Minibinder design against Trafficking protein particle complex subunit 2

The target is Trafficking protein particle complex subunit 2.

Target sequence: MNSFFVMVGSDDTLLFENQVINNGKAASLASVGLSSGMDKADQKDVLTHFVLFSALDVVDEEMWRTQNMFLRKVDKFEEWEVSAFVTAGNIRFLILHDARNDDGIRTFFTRVYDLYMKMALNPFYKLNSPITSPSFAAKVRALADEHL

Starting binder: DVDDDDDDDDDRRRRRRRRRRRRIRRLLKLFPIVLKRLRKKGHGDNMEKVLDFVVELTLLRMRRQGADDDEIEELEEVFKEVRERLKEELRARR

Predicted structure:
Amino acid sequence: MNSFFVMVGSDDTLLFENQVINNGKAASLASVGLSSGMDKADQKDVLTHFVLFSALDVVDEEMWRTQNMFLRKVDKFEEWEVSAFVTAGNIRFLILHDARNDDGIRTFFTRVYDLYMKMALNPFYKLNSPITSPSFAAKVRALADEHL
Amino acid sequence: DVDDDDDDDDDRRRRRRRRRRRRIRRLLKLFPIVLKRLRKKGHGDNMEKVLDFVVELTLLRMRRQGADDDEIEELEEVFKEVRERLKEELRARR
């Protein structure tokens, strides 16, 4: 499963990103015949970030319709889907993924939320600031390897 | 004559303005991140090229999703504002 995970603060700051790429699947994102003025890897990088940020519009609207923290299939682009998880403090977790794995994604989000809550209890962590801890990143990567 | 306030129209205009502001804020946070990443790769920081690519991508997605002309126009106005704001920020940081 290819995936790109982000955490977005309540003020729309990008807090964290983690990327797991299996070969060749980036081509499906770039297959729409857009401008050739950019390198393909750059196009994928821009496309990935933009698709995740644009999904926030749908997340904001869907929050009015449900009490569930886990929001499945909030956006779709080609064979890729975006799933989201919204915390009580309006921190948004988003994952762009190319295969169905609702149970694994739900578990991943829940485990990352546990990690986030523990990290956010640190009195030196300022809310909505980027998460730069290598320990946090390693733990998120391990969770992604296990559940995605 | 006091009944000329249409709550539905006022609510619709408020939601549209709120949506517009939110979208501008999000894009102004996203583009510096993407531009910085491209600059570190040595590919340059051509803001206009990246903006053009994102606009093309957004319009393609909206049309495939069945967005109407009003929705497309709203987002085009957002990108126009974001382009102007990014130009000003780049000049001000010199």

All structures here are modeled, so every effect on binding is a prediction and not a measurement.

In step 1, R23F+L30K is predicted to leave the binder much weaker than the starting design, which serves as the baseline. On the binder's first helix, R23 loses its salt bridge to target D57, and F23 finds no steady partner. L30 lies against target H49, F50 and F53, whereas K30 meets D57 in a shifted pose that also breaks the binder's salt bridges to target D12. Both the lost charge pair and the lost nonpolar cover may contribute.

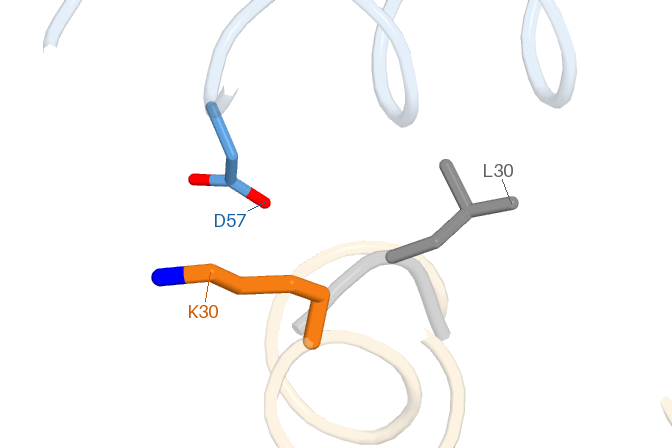
L30K near target D57, with the old binder laid onto the new pose, the old side chain gray, the new one orange and the target blue. Only one of the repeated predictions is pictured each time, with dashes for its possible hydrogen bonds; only those that persist from model to model count as bonds in the text.

Step 2 tries I33M+F79H, and the better predicted binder is the baseline. M33 keeps the isoleucine's contact with target L14 and also reaches H49. On the third helix, F79 touches target F50 but the more polar H79 makes no steady contact, and binder L57 loses target F77. Thinner hydrophobic cover is a plausible cost.

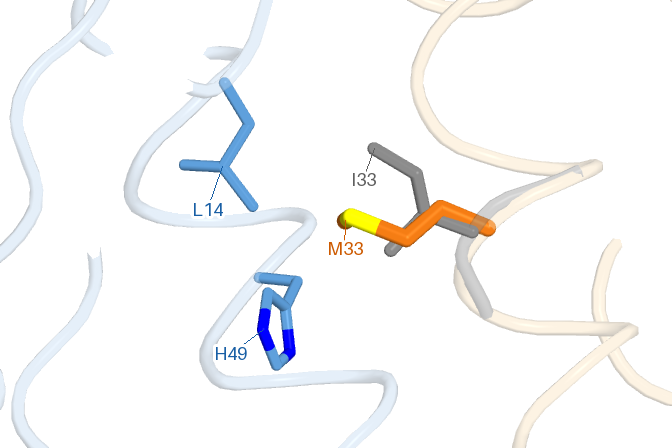
I33M with target L14 and H49.

With V34L+L57N in step 3, the binder should bind more avidly than the baseline, and both mutations carry forward. Binder L34 keeps the valine's contacts with target V46 and H49 using a larger side chain. On the second helix, N57 trades the leucine's contacts with target L34, L47, F50 and F77 for contact with S31 and a hydrogen bond to the V32 backbone. Binder F53 also reaches S31. A fuller fit at 34 or a polar anchor on this target loop could explain the gain.

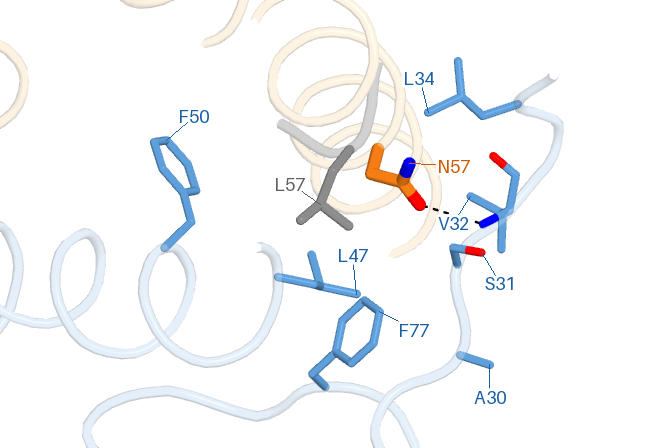
L57N among target S31, V32, L34, L47, F50 and F77.

In step 4, L38M+R61K leaves the binder about equally good in the model, so the baseline stays. The new methionine keeps the leucine's contact with target D42 and adds target M38, which binder V50 now touches too. K61 rests against target F77 as the arginine does. Both swaps conserve the side chain's character, and the added contacts bring no clear net benefit.

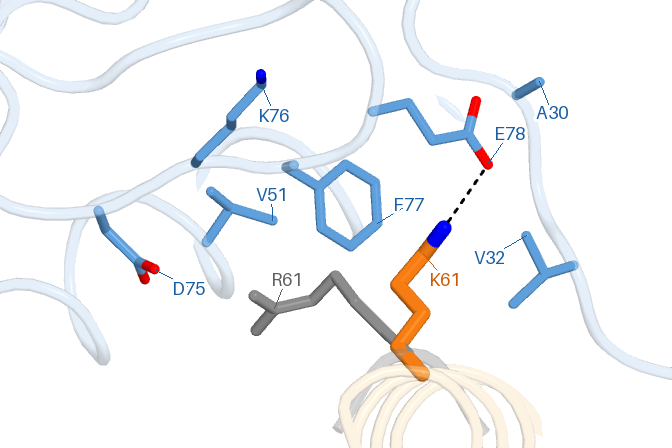
R61K near target D75, K76, F77 and E78.

Step 5 compares R22N+K29R with the baseline, and neither is clearly the better predicted binder, so the baseline stands. N22 gives up the arginine's salt bridge to target D60. R29 still touches target D12 and hydrogen-bonds to the D11 backbone, but lacks the lysine's salt bridge to D11 and hydrogen bond to T13. These lost links appear dispensable here, perhaps because binder R26 also pairs with D60 and position 29 stays positive.

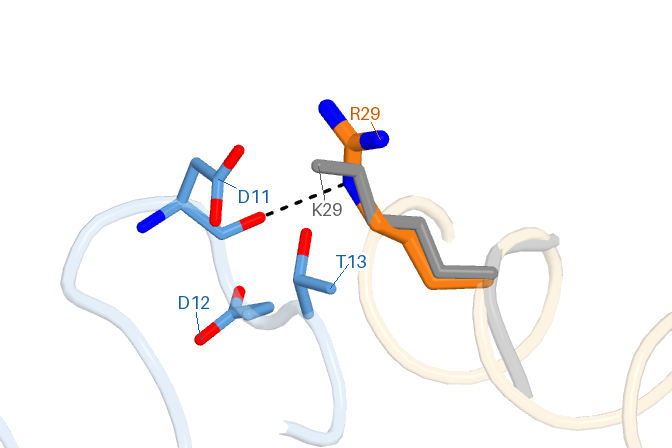
K29R with target D11, D12 and T13.

The binder with R26V+R37L, in step 6, should bind far less avidly than the baseline. R26 forms salt bridges with target D12, D57 and D60, while V26 has no steady contact. R37 pairs with target E17 and D45, whereas L37 lies against L14, H49 and F53. Binder K29 also loses its salt bridge to D11. The new nonpolar contacts seem a poor exchange for positive charge facing such an acidic surface.

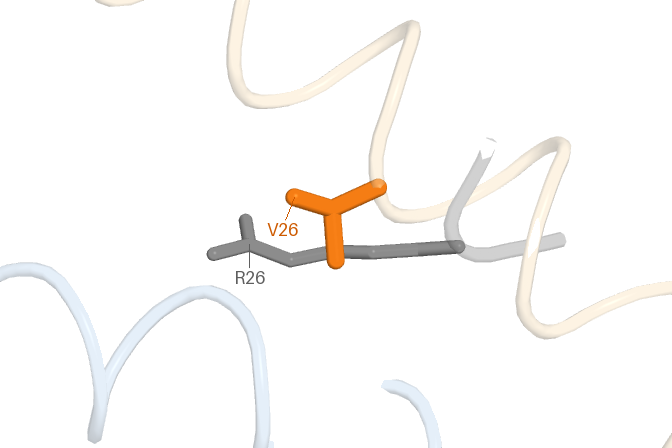
R26V, with the old binder laid onto the new pose and no target residue close enough to draw.

In step 7, K29E+R61N leaves a weaker predicted binder. E29 only grazes target D12, losing the lysine's links to D11 and T13. N61 keeps target F77 and adds a hydrogen bond to the E78 backbone, while binder F53 loses target S31, M38 and V46. Since arginine is tolerated at 29, repulsion between the glutamate and the target's aspartates is a likely factor, though R61N may share the cost.

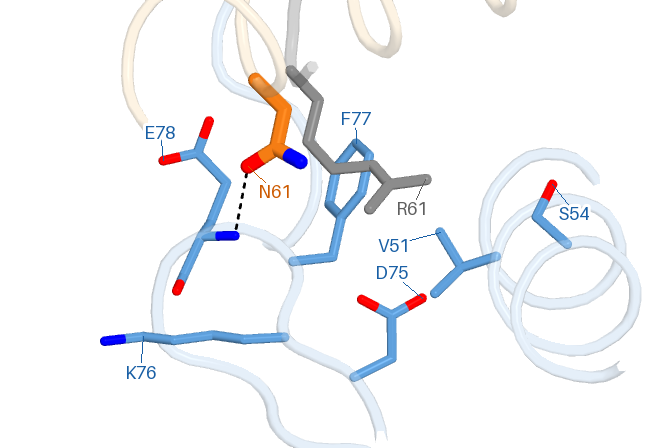
R61N near target D75, K76, F77 and E78.

Between the baseline and R37K+F53L in step 8, the model favors neither, and the baseline is kept. K37 preserves the salt bridges to target E17 and D45, though not the hydrogen bond to H49. L53 retains target Q43 and V46 and gains L47, but lacks the phenylalanine's contacts with S31, S36 and M38. Binder N57 loses its backbone hydrogen bond. Keeping the charge at 37 and a hydrophobe at 53 appears sufficient in this background.

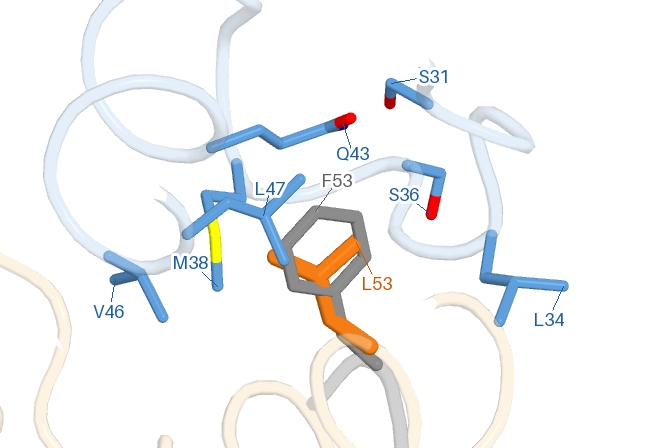
F53L among target S31, S36, M38, Q43, V46 and L47.

With L38F+K49F in step 9, the binder should bind much less avidly than the baseline. F38 adds target M38 and V46 to the leucine's contact with D42. On the second helix, K49 only brushes target S36 and M38, and F49 sits against G37. The contacts do not explain the drop, although rigid rings may fit poorly beside this loop, and a positive charge is lost.

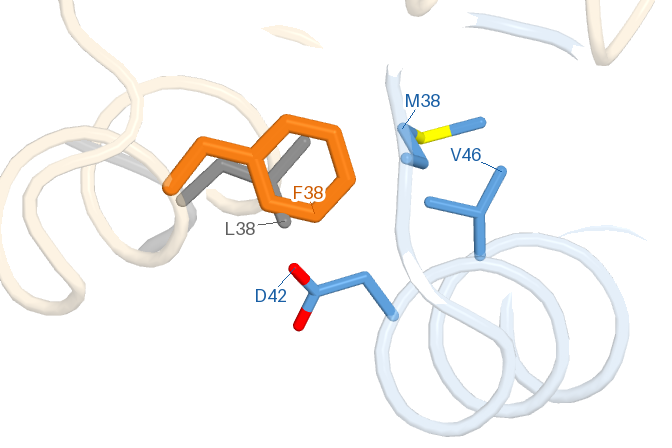
L38F with target M38, D42 and V46.

In step 10, V50Q+V54L is expected to leave the binder far weaker. V50 lightly touches target M38 and V46, while the polar Q50 has no steady contact. The larger L54 meets target V46 in place of the valine's F50. Binder F53 and N57 both lose target S31, suggesting that the second helix seats less well without its small valines.

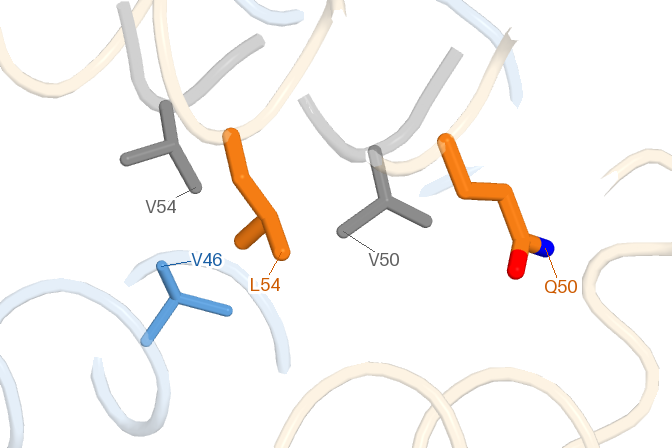
V54L and V50Q near target V46, with the old binder laid onto the new pose.

Step 11 tests L27M+L38M, and the better predicted binder is the variant, which becomes the baseline. M27 lies against target F50 as the leucine does. Binder M38 again adds target M38 to D42, and binder V50 again gains target M38. Flexible methionines may mold more closely to these surfaces. L38M gives no net gain alongside R61K in step 4, so the benefit could come from L27M, from the pair, or from an L38M effect that R61K masks.

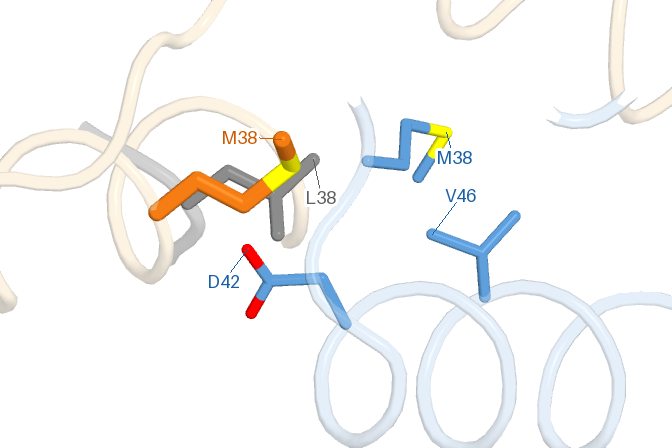
L38M with target M38, D42 and V46.

The binder with H43K+F53L, in step 12, should bind far less avidly than the new baseline. In the loop after the first helix, H43 touches target D39 and hydrogen-bonds to D42, while K43 forms salt bridges with both. L53 loses target S31 and M38, binder N57 loses S31 and V32, and binder F31 loses F50. F53L is tolerated in step 8, which casts suspicion on H43K, although the baseline has since changed.

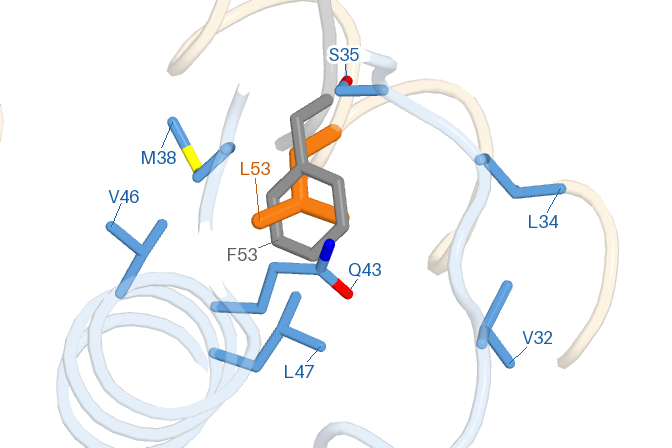
F53L among target V32, L34, M38, Q43, V46 and L47.

In step 13, R37K+R61K leaves a much weaker predicted binder. K37 keeps the salt bridges to target E17 and D45 and adds a hydrogen bond to H49. K61 keeps target F77 and gains a salt bridge to D75. Elsewhere, binder F31 loses target F50 and V50 loses target M38. Each mutation appears earlier in a neutral pair, and the local contacts do not account for this loss, so the combination or the background may matter.

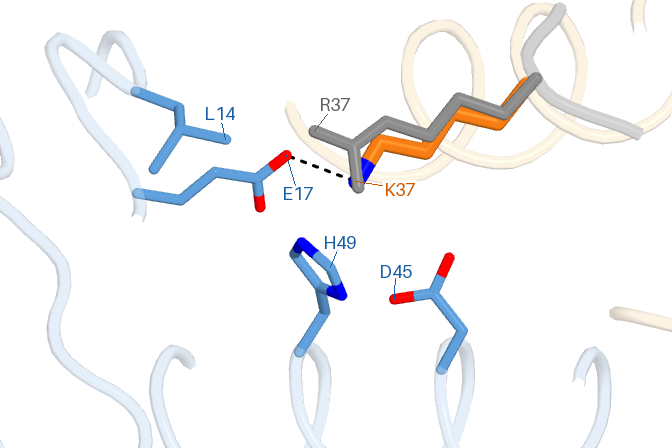
R37K with target L14, E17, D45 and H49.

Step 14 sets R25K+K41M against the baseline, and the baseline is the better predicted binder. K25 does not hold the arginine's salt bridge to target D12, perhaps for lack of reach. M41 swaps the lysine's salt bridge to target D42 for contact with target M38, and binder H43 loses its hydrogen bond to D42. Weaker pairing with acids at either end of the first helix may be responsible.

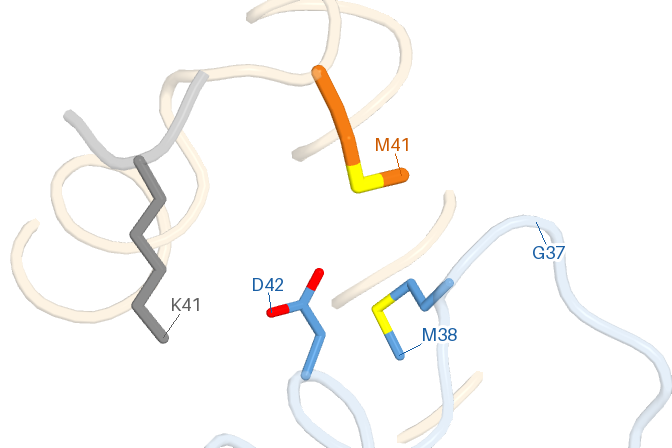
K41M near target G37, M38 and D42, with the old binder laid onto the new pose.

With L34K+E56I in step 15, the binder should bind much less avidly than the baseline. Binder L34 covers target V46, H49 and F50. K34 gains a salt bridge to D45 and a hydrogen bond to H49 but leaves F50. I56 touches target L34 just as the glutamate does. A charge at a largely nonpolar site probably costs more than the new bonds return, though E56I is not tested separately.

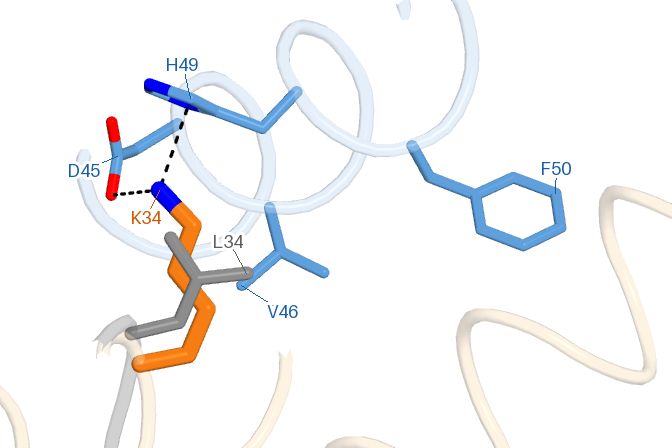
L34K with target D45, V46, H49 and F50.

In step 16, L30Q+K49R leaves the binder far weaker by prediction. In the baseline, L30 covers target H49, F50 and F53, and K49 touches target G37 and M38. The variant cannot be placed reliably on the target, so its contacts are unknown. The result echoes step 1 and suggests that position 30 needs a hydrophobe, although the other variant at 49 also fares badly.

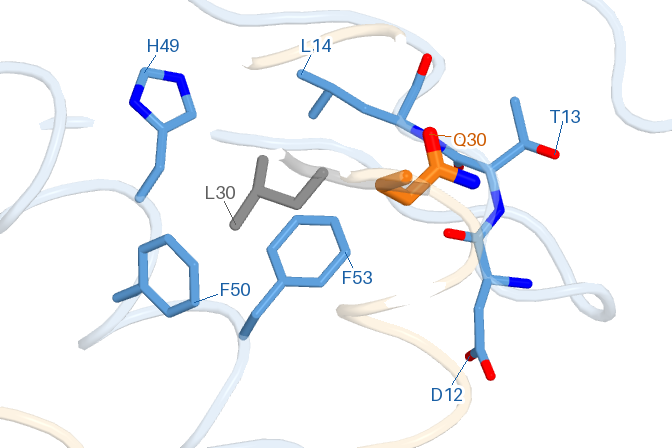
L30Q near target H49, F50 and F53, with the variant laid onto the earlier design's pose.

Step 17 tries H43K+Q65E, and the baseline is by far the better predicted binder. K43 again replaces the histidine's interactions with salt bridges to target D39 and D42. E65 loses the glutamine's hydrogen bond to the target K76 backbone, a bond glutamate cannot donate. Binder F31 again loses F50. Both pairs containing H43K fall sharply, suggesting that histidine suits this loop better despite the lysine's charge pairing.

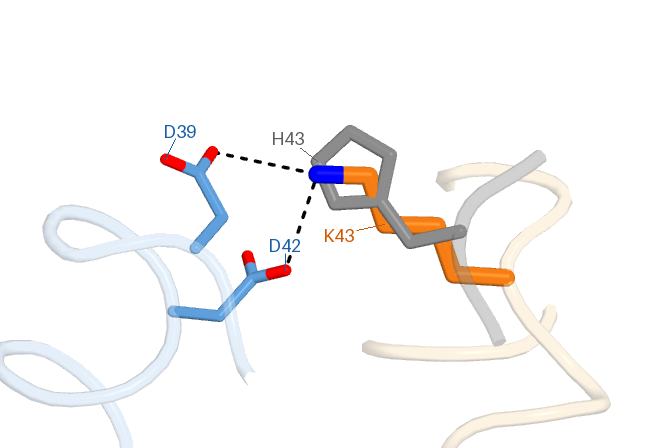
H43K with target D39 and D42.

The best design overall comes from step 11. It carries L27M+V34L+L38M+L57N and is predicted to bind better than the start, with a confidently modeled interface.

Best binder: DVDDDDDDDDDRRRRRRRRRRRRIRRMLKLFPILLKRMRKKGHGDNMEKVLDFVVENTLLRMRRQGADDDEIEELEEVFKEVRERLKEELRARR

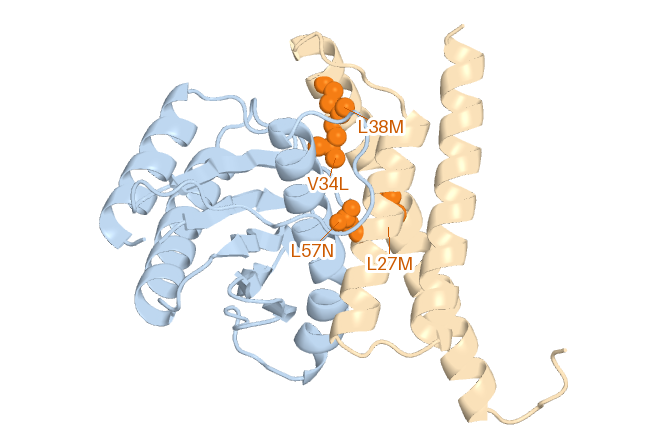
The whole final complex, with the target pale blue, the binder pale orange and side chains that differ from the start as orange spheres.

The predictions favor a nonpolar center flanked by positive charge, though paired mutations make each assignment an inference. Binder M27, L30, L34 and V54 cover the target helix bearing V46, H49, F50 and F53, while binder M38, V50 and F53 gather around target M38. N57 offers a hydrogen bond to the target V32 backbone. Binder R23, R25, R26 and K29 face the acidic patch of target D11, D12, D57 and D60, with R26 making the broadest links. Binder R37 pairs with target E17 and D45, and K41 and H43 with D42.

The models disfavor polar or charged residues at binder positions 30 and 34, nonpolar replacements for the arginines at 26 and 37, an acid at 29 and lysine at 43. Phenylalanines at 38 and 49, and larger side chains at 50 and 54, also fare poorly as pairs. Extra salt bridges and conservative swaps are no guarantee of better predicted binding, particularly when hydrophobic contacts slip elsewhere.